The target, a DUF1330 domain-containing protein from an Acidimicrobiaceae bacterium, poses a problem of mixed chemistry. Its binding site, built from helices, strands and a loop, sets positively charged arginines among leucines, tyrosines and glutamines. A binder has to cover the greasy patches while finding partners for the polar groups it shields from water.

The target sequence is: MLNLLAFNGDDGRAAYGRYGAVASKTVAARGGSAIFIGAVTDPTSNWDSVVLVYYPRRAAYLDMQRDQAYLDVIPERTAGLRARLLYPFALPEADVAPTLTAADTEVFEIELVHSPNPAHVLEPTTPDHVVLDLPAGGPGLVTDQPWDHLRVALYPSAESATASQRATTSTNPDGNTVLRLVIQPAASL

The starting design, a 64-residue minibinder, is: MTKEQKIEKLKEIYEEYKDEKDEVPDILFQFGVENFDLLDEIKKVINKEPKEALEIILKLAEGQ

Here is the predicted structure of the unmutated complex.
């Protein structure tokens, strides 16, 4: 489950942090985990943070919604966010949480791709850096548009990731659209 | 999204996924939970057939 987060200022970030401290425990109780957490590095972005959450099954996500500890902190999530994206992506093995090995890695890049023609999927910007390429696992739960692929790439520096983004065209003749975010990893929300 | 846009999106999700019979109830319930704050009411209908689940979620959402 991909989460894009836009906070209601510093107070909103603090509120979301309180939600995240409880929610991470309720996720872990159901065999889930955060694959990564990080801050969006571009200050002009509409997004502040990214969290990729592993759930072993759809039922694990729904079962978390029955946990009273989770329910008690939903108001903190609501108060924390001015906008969010919530979008499922499919893992090749649902029982295996992916591990992002970060040797010589300073930042992550995520790439969301919409490819209206499945025969002409937009290629990764930097295929040698991509460590996850996941198809959509179902409809977006909270989103402004459909997304077909989530790609995660690892970079040795924010500068190298930024240079990669500038070399890429934002559109193509096949109507592909792309959202790219460079993310500084963090231990918590 | 407005309430009306969320309701229309729910119908579109049903039409797109209705042939994926085993997954469509869970997909509808996940969308309902995140868009309508109907968790306790949705739990009561989790075992319904997809079309029946859609009608119940729509009725609850229209009552918000």
């Amino acid at each position: 489950m991909l989460n894009l987060l836009a906070f209601n200022g510093d107070d909103g970030r603090a509120a979301y942090g309180r939600y995240g401290a409880v929610a991470s425990k309720t996720v872990a109780a159901r065999g889930g985990s955060a694959i990564f957490i990080g801050a969006v590095t571009d200050p002009t972005s509409n997004w502040d943070s990214v969290v990729l959450v592993y759930y072993p099954r759809r039922a694990a996500y729904l079962d978390m919604q029955r946990d009273q500890a989770y329910l008690d902190v939903i108001p903190e999530r609501t108060a924390g966010l001015r906008a969010r994206l919530l979008y499922p992506f499919a893992l090749p093995e649902a029982d295996v949480a992916p591990t992002l090995t970060a040797a010589d890695t300073e930042v992550f890049e995520i790439e969301l791709v919409h490819s209206p023609n499945p025969a002409h999927v937009l290629e990764p910007t930097t295929p040698d850096h991509v460590v996850l390429d996941l198809p959509a696992g179902g409809p977006g739960l909270v989103t402004d548009q459909p997304w077909d692929h989530l790609r995660v790439a690892l970079y040795p520096s924010a500068e190298s990731a930024t240079a990669s983004q500038r070399a890429t065209t934002s559109t193509n003749p096949d109507g592909n659209t792309v959202l790219r975010l460079v993310i500084q990893p963090a231990a918590s929300l | 999204m407005t309430k009306e846009q969320k309701i229309e999106k729910l119908k579109e999700i049903y039409e797109e996924y209705k042939d994926e019979k085993d997954e469509v109830p869970d997909i509808l319930f996940q969308f309902g939970v995140e868009n309508f704050d109907l968790l306790d009411e949705i739990k009561k209908v989790i075992n319904k057939e997809p079309k029946e689940a859609l009608e119940i979620i729509l009725k609850l959402a229209e009552g918000q």

All structures and binding changes here are computed by a predictive model, and none is measured.

At the start, the binder's first helix rests I13 and Y17 on the target's loop around P139. Its second helix runs past target R58, Y61, L62 and Q65, and its third reaches R66 and L71. Each candidate is made from, and compared with, the current lead, meaning the best design so far.

## Candidate 1: F31I

After F31I, the binder likely binds more loosely. F31, in the binder's second helix, only grazes target G140 and L141, yet with isoleucine there the model cannot place the binder confidently. So light a contact explains little, and the ring may instead support the binder's own fold.

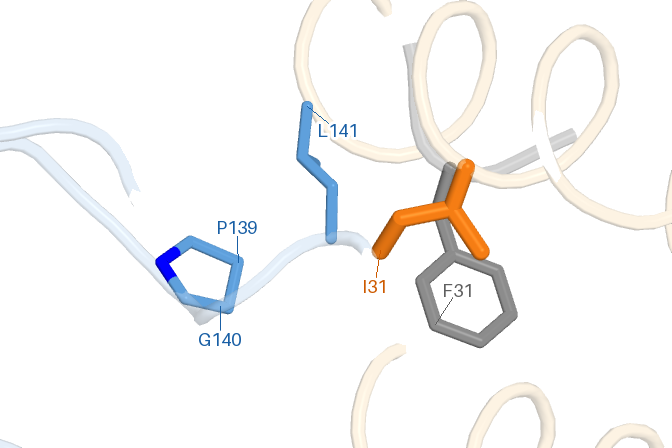
F31I laid onto the earlier design's pose near target P139, G140 and L141, with the old side chain gray, the new one orange and target residues blue. The close-ups each come from a single predicted structure, whose polar contacts are dashed; the text follows the consensus of the predictions, so the two can differ.

## Candidate 2: F31V

In silico, the F31V variant's affinity declines relative to the current lead, and again no reliable pose emerges. Valine, like isoleucine, is smaller than phenylalanine and branches close to the backbone, which helices tolerate less well. Being hydrophobic is apparently not enough here.

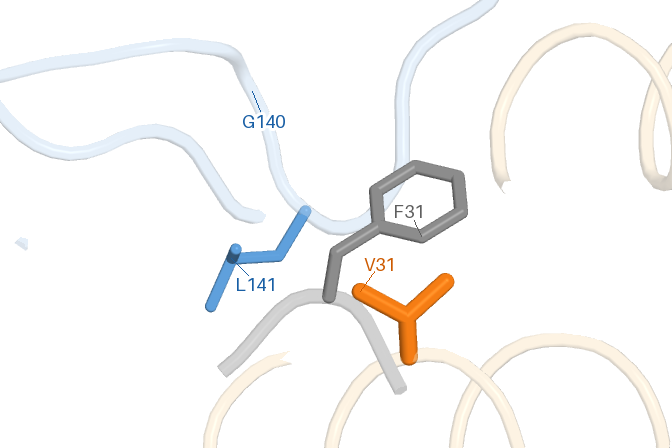
F31V beside target G140 and L141.

## Candidate 3: Q30D

Introduce Q30D and what you get is a predicted decline in binding. Binder Q30 hydrogen-bonds to target R58 and lies against R58, Y61, L62 and L141. Aspartate might seem a natural partner for arginine, but the variant has no dependable pose. A short, charged side chain probably suits these largely greasy surroundings poorly.

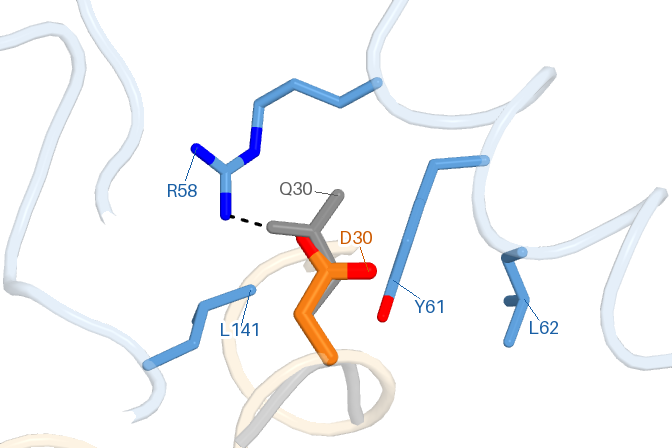
Q30D among target R58, Y61, L62 and L141.

## Candidate 4: Q30M and L39F

Q30M and L39F together bring a gain in predicted complex formation. M30 gives up the hydrogen bond to target R58 but keeps the same packing partners, now covered by a flexible, nonpolar chain. In the third helix, F39 retains leucine's contacts with target Q65 and L71 and also reaches I74. Binder E34 loses its hydrogen bond to Q65.

Better hydrophobic coverage is a plausible cause, though this candidate cannot divide the credit between the mutations. Both enter the current lead.

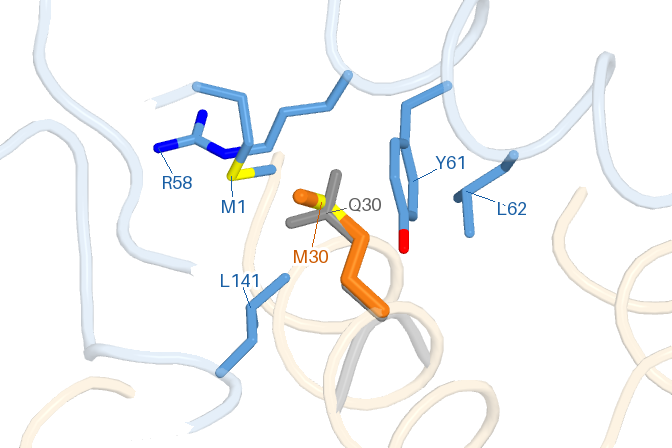
Q30M among target R58, Y61, L62 and L141.

## Candidate 5: E23Q

In the E23Q variant, the modelled interaction is greatly weakened. Binder E23, early in the second helix, forms a salt bridge with target R58, and its replacement leaves the binder's placement uncertain. Glutamine has nearly the same shape without the charge, which suggests that the charge is what counts.

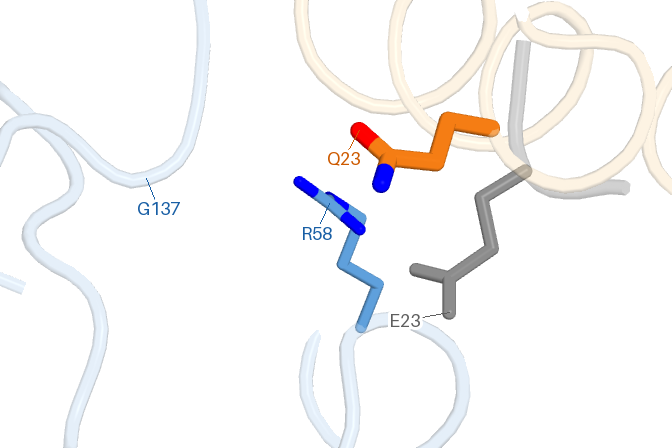
E23Q laid onto the earlier design's pose, beside target R58 and G137.

## Candidate 6: M30S

Put simply, M30S is expected to make this binder stick less tightly. Serine still touches target Y61 and L141 and hydrogen-bonds to Q65, as binder E34 does once more. However, it misses R58 and L62, while binder Y17 leaves G138 and F39 leaves Q65. The new hydrogen bonds seem not to repay the lost packing.

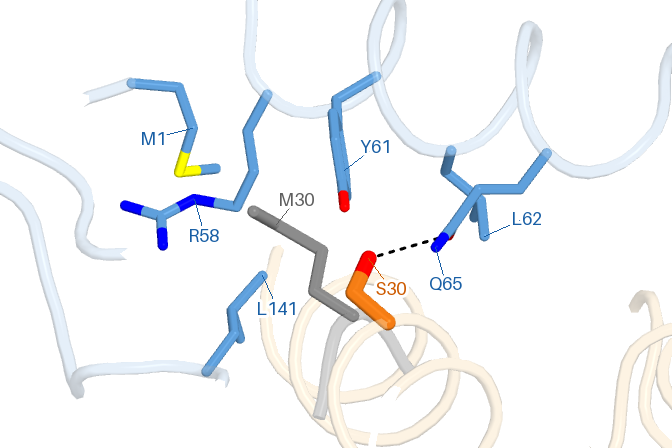
M30S with target R58, Y61, L62, Q65 and L141.

## Candidate 7: E34H

With E34H, the binder likely holds on more loosely. Binder E34, late in the second helix, forms salt bridges with target R77 and R84 and a hydrogen bond with Y61. Histidine hydrogen-bonds to Y61 and R84 and still packs against L86, but both salt bridges go, along with a few packing contacts elsewhere. A mostly neutral ring probably cannot balance two arginines as a carboxylate does.

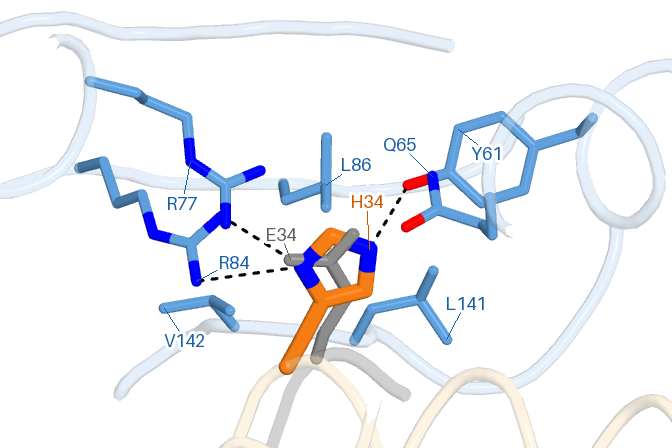
E34H among target Y61, R77, R84 and L86.

## Candidate 8: E23L

The E23L variant's computed affinity falls far below that of the current lead, and the model settles on no convincing pose. Leucine could in principle lie along the nonpolar stem of target R58, but it cannot pair with the charged tip. As with glutamine, the missing negative charge is the likely cause.

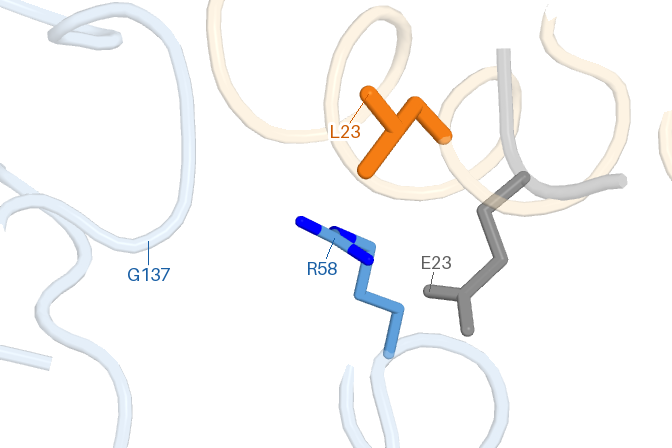
E23L laid onto the earlier design's pose, near target R58 and G137.

## Candidate 9: E34L

Introduce E34L and predicted binding drops steeply, with no trustworthy pose. Leucine offers neither a charge for target R77 and R84 nor a hydrogen bond for Y61. Histidine retains some polar bonding, which may be why it costs less.

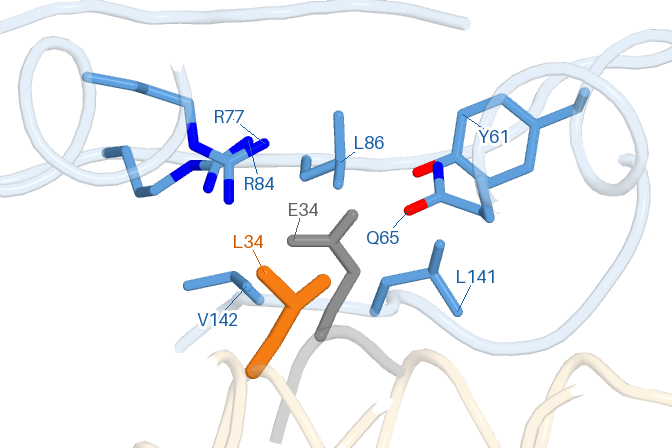
E34L among target Y61, R77, R84 and L86.

## Candidate 10: D26P

For D26P, the computed consequence is a loss of binding. Binder D26 lies against target R58 and L62, whereas proline meets L62, Q65 and R66 in a shifted pose. Some new contacts form, but binder I27 loses both R58 and P139. Proline lacks the backbone NH that helices use for hydrogen bonding, so it may reshape this stretch of the second helix.

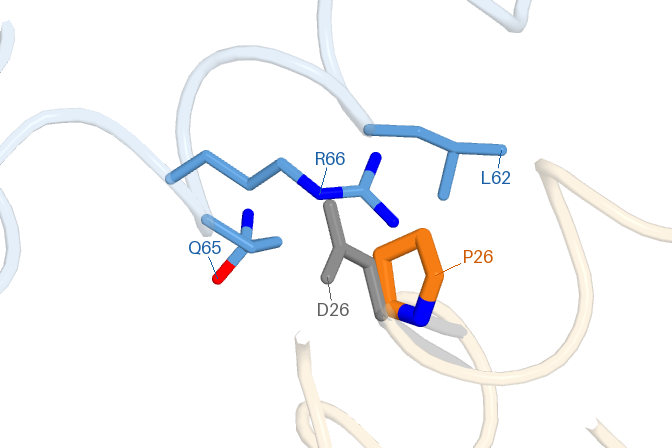
D26P with target L62, Q65 and R66, the old binder laid onto the new pose.

## Candidate 11: V33A

In the V33A variant, the predicted interaction is strengthened. Binder V33 presses on target Q65, which alanine only brushes. Hydrogen bonds appear elsewhere: binder E34 to Q65, K43 to Q68, and a backbone bond between binder V45 and target R66. The smaller, helix-friendly residue may let its neighbours settle into better positions. V33A joins the current lead.

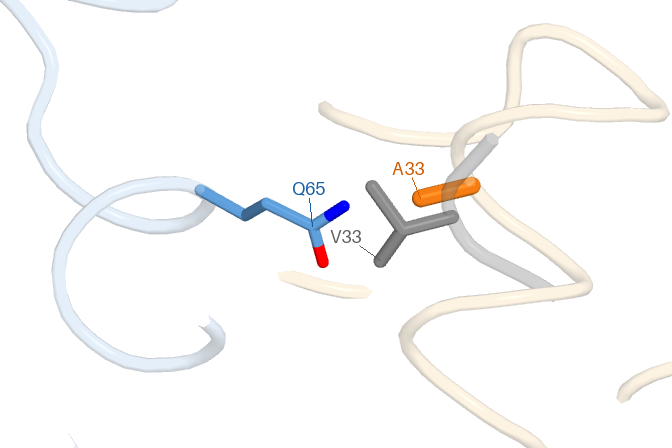
V33A beside target Q65.

## Candidate 12: F39L

Simply put, F39L should make the binder stick less tightly, according to the model. The restored leucine touches only target L71, where phenylalanine spans Q65, L71 and I74. The recently gained bonds to Q68 and R66 also disappear, as does a backbone bond between binder E34 and target R84. This reversal isolates position 39 and suggests that the ring helps seat the third helix.

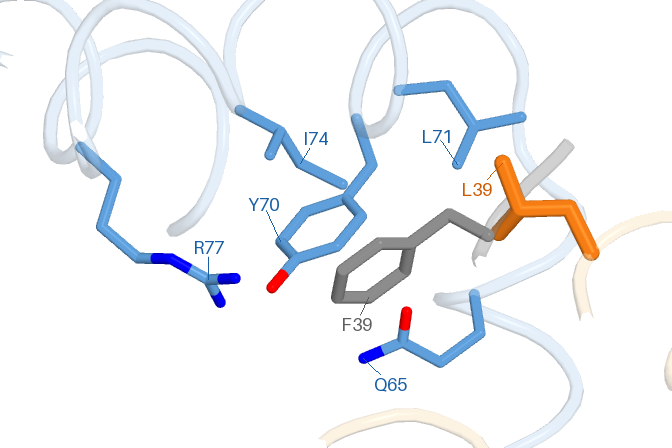
F39L near target Q65, L71 and I74.

## Candidate 13: D26E

After D26E, the binder likely binds much more loosely. In the current lead, D26 touches target L62, and the longer glutamate adds packing and a salt bridge with R58. Meanwhile binder I27 loses R58, E34 loses its bond to Q65, and K43 stops packing on R66. These exchanges do not readily explain so large a decline, but they show that an added salt bridge guarantees nothing.

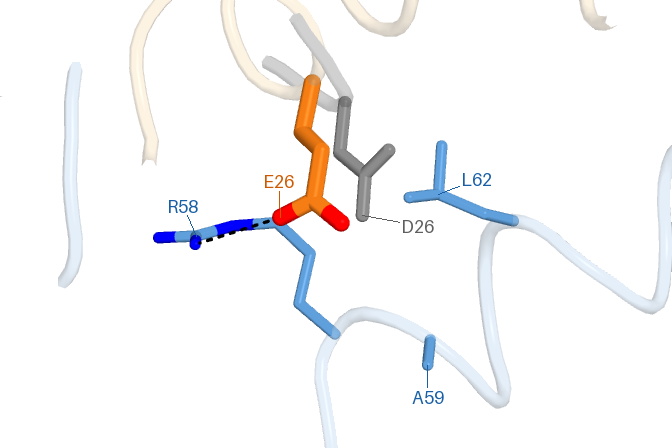
D26E beside target R58, A59 and L62.

## Candidate 14: F29Y

In silico, F29Y leaves affinity far below the current lead's. Binder F29, in the second helix, packs against target L62, while tyrosine makes no lasting target contact. Binder I46 now meets L62 and R66, but the hydrogen bonds from E34 to Q65 and V45 to R66 are lost. The added hydroxyl may be hard to accommodate in a nonpolar spot.

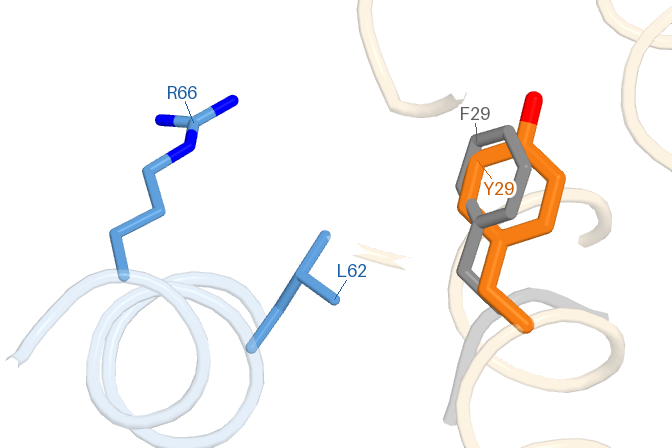
F29Y near target L62 and R66.

## Candidate 15: K43Q

Introduce K43Q and the result is a large fall in predicted binding. Binder K43, in the third helix, lies along target R66 and L71 and hydrogen-bonds to Q68. Glutamine keeps none of these contacts steadily, and binder V45's backbone bond to R66 goes too. Lysine's longer reach probably matters.

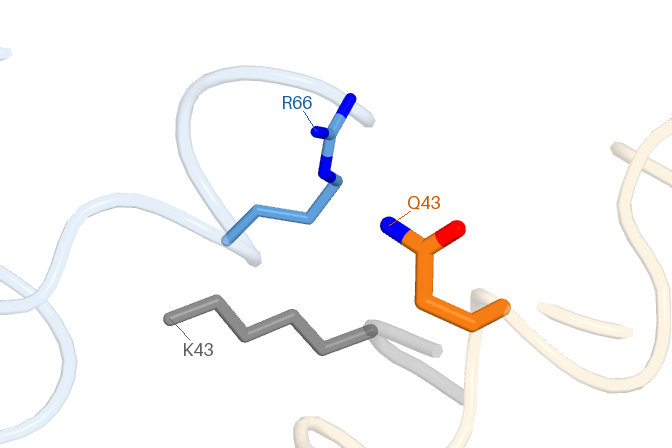
K43Q near target R66, the old binder laid onto the new pose.

## Candidate 16: F31P

F31P brings a heavy loss in modelled complex formation. In the current lead, F31 packs against target L141, and the proline variant cannot be placed with confidence. Proline removes the ring, as isoleucine and valine do, and probably also disrupts the middle of the helix.

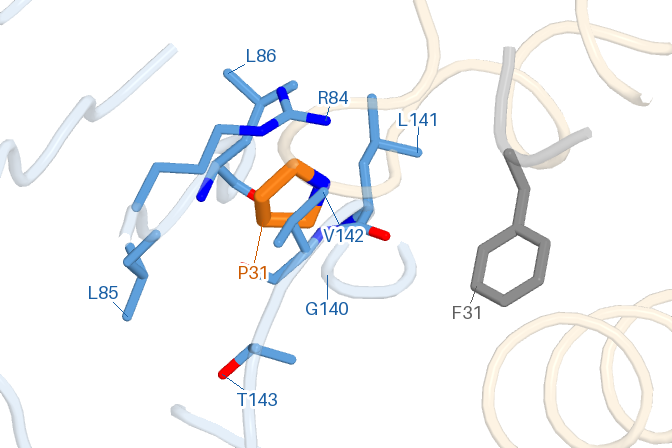
F31P laid onto the earlier design's pose, near target G140, L141 and V142.

## Candidate 17: I46K

In the I46K variant, the interaction is predicted to strengthen. Binder I46, in the loop after the third helix, has no persistent target contact, and lysine only skims target R66. The contacts do not explain the gain, although lysine may suit a solvent-exposed position better. I46K is carried into the current lead.

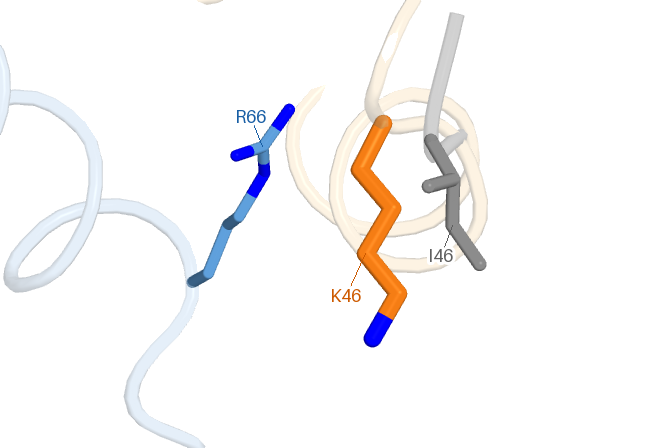
I46K beside target R66.

## Candidate 18: E34F

Put simply, E34F is expected to make this binder stick far less tightly. Phenylalanine packs broadly against target Y61, Q65, R84, L86 and L141, but gives up the salt bridges to R77 and R84 and the hydrogen bonds to Y61 and Q65. Extra packing apparently cannot replace that polar network.

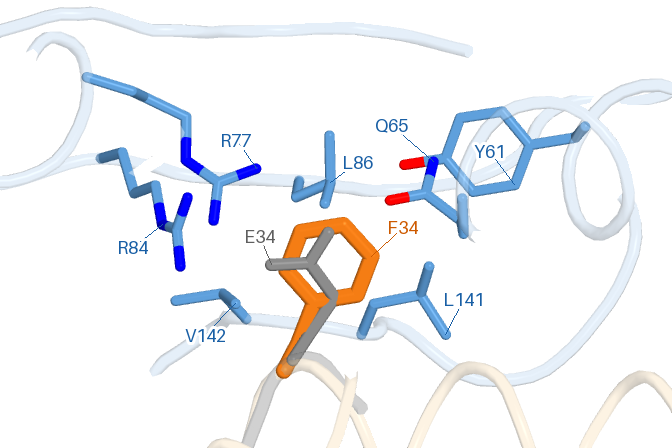
E34F among target Y61, Q65, R77, R84, L86 and L141.

The best design overall is candidate 17, which carries Q30M, V33A, L39F and I46K. It is predicted to bind far better than the starting design, with a confidently modelled interface.

Its sequence is: MTKEQKIEKLKEIYEEYKDEKDEVPDILFMFGAENFDLFDEIKKVKNKEPKEALEIILKLAEGQ

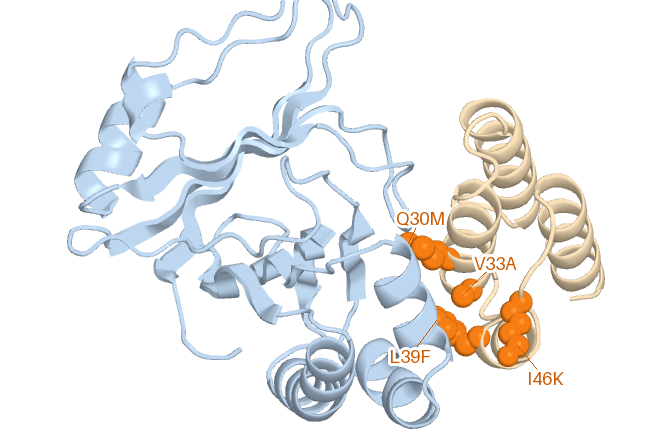
The final complex, with the target pale blue, the binder pale orange and the side chains that differ from the start as orange spheres.

For this target, the predictions favor two acidic anchors on the binder: E23 against target R58, and E34 against R77 and R84. Around them they favor nonpolar coverage, with a long side chain such as M30 over target Y61, L62 and L141, and phenylalanines at 29 against L62, at 31 beside L141, and at 39 against L71 and I74. They also favor a small residue at binder position 33, aspartate at 26, lysine at 43 to reach target Q68, and, for less clear reasons, lysine at 46. Binder I13, Y17, I27 and N35 contact the target's loop, but their preferences are untested.

The predictions argue against neutralizing either anchor, putting short polar residues at 30, or placing proline in the second helix. Even conservative-looking mutations such as D26E and F29Y call for caution, since a small change in one side chain can rearrange modelled contacts across the interface.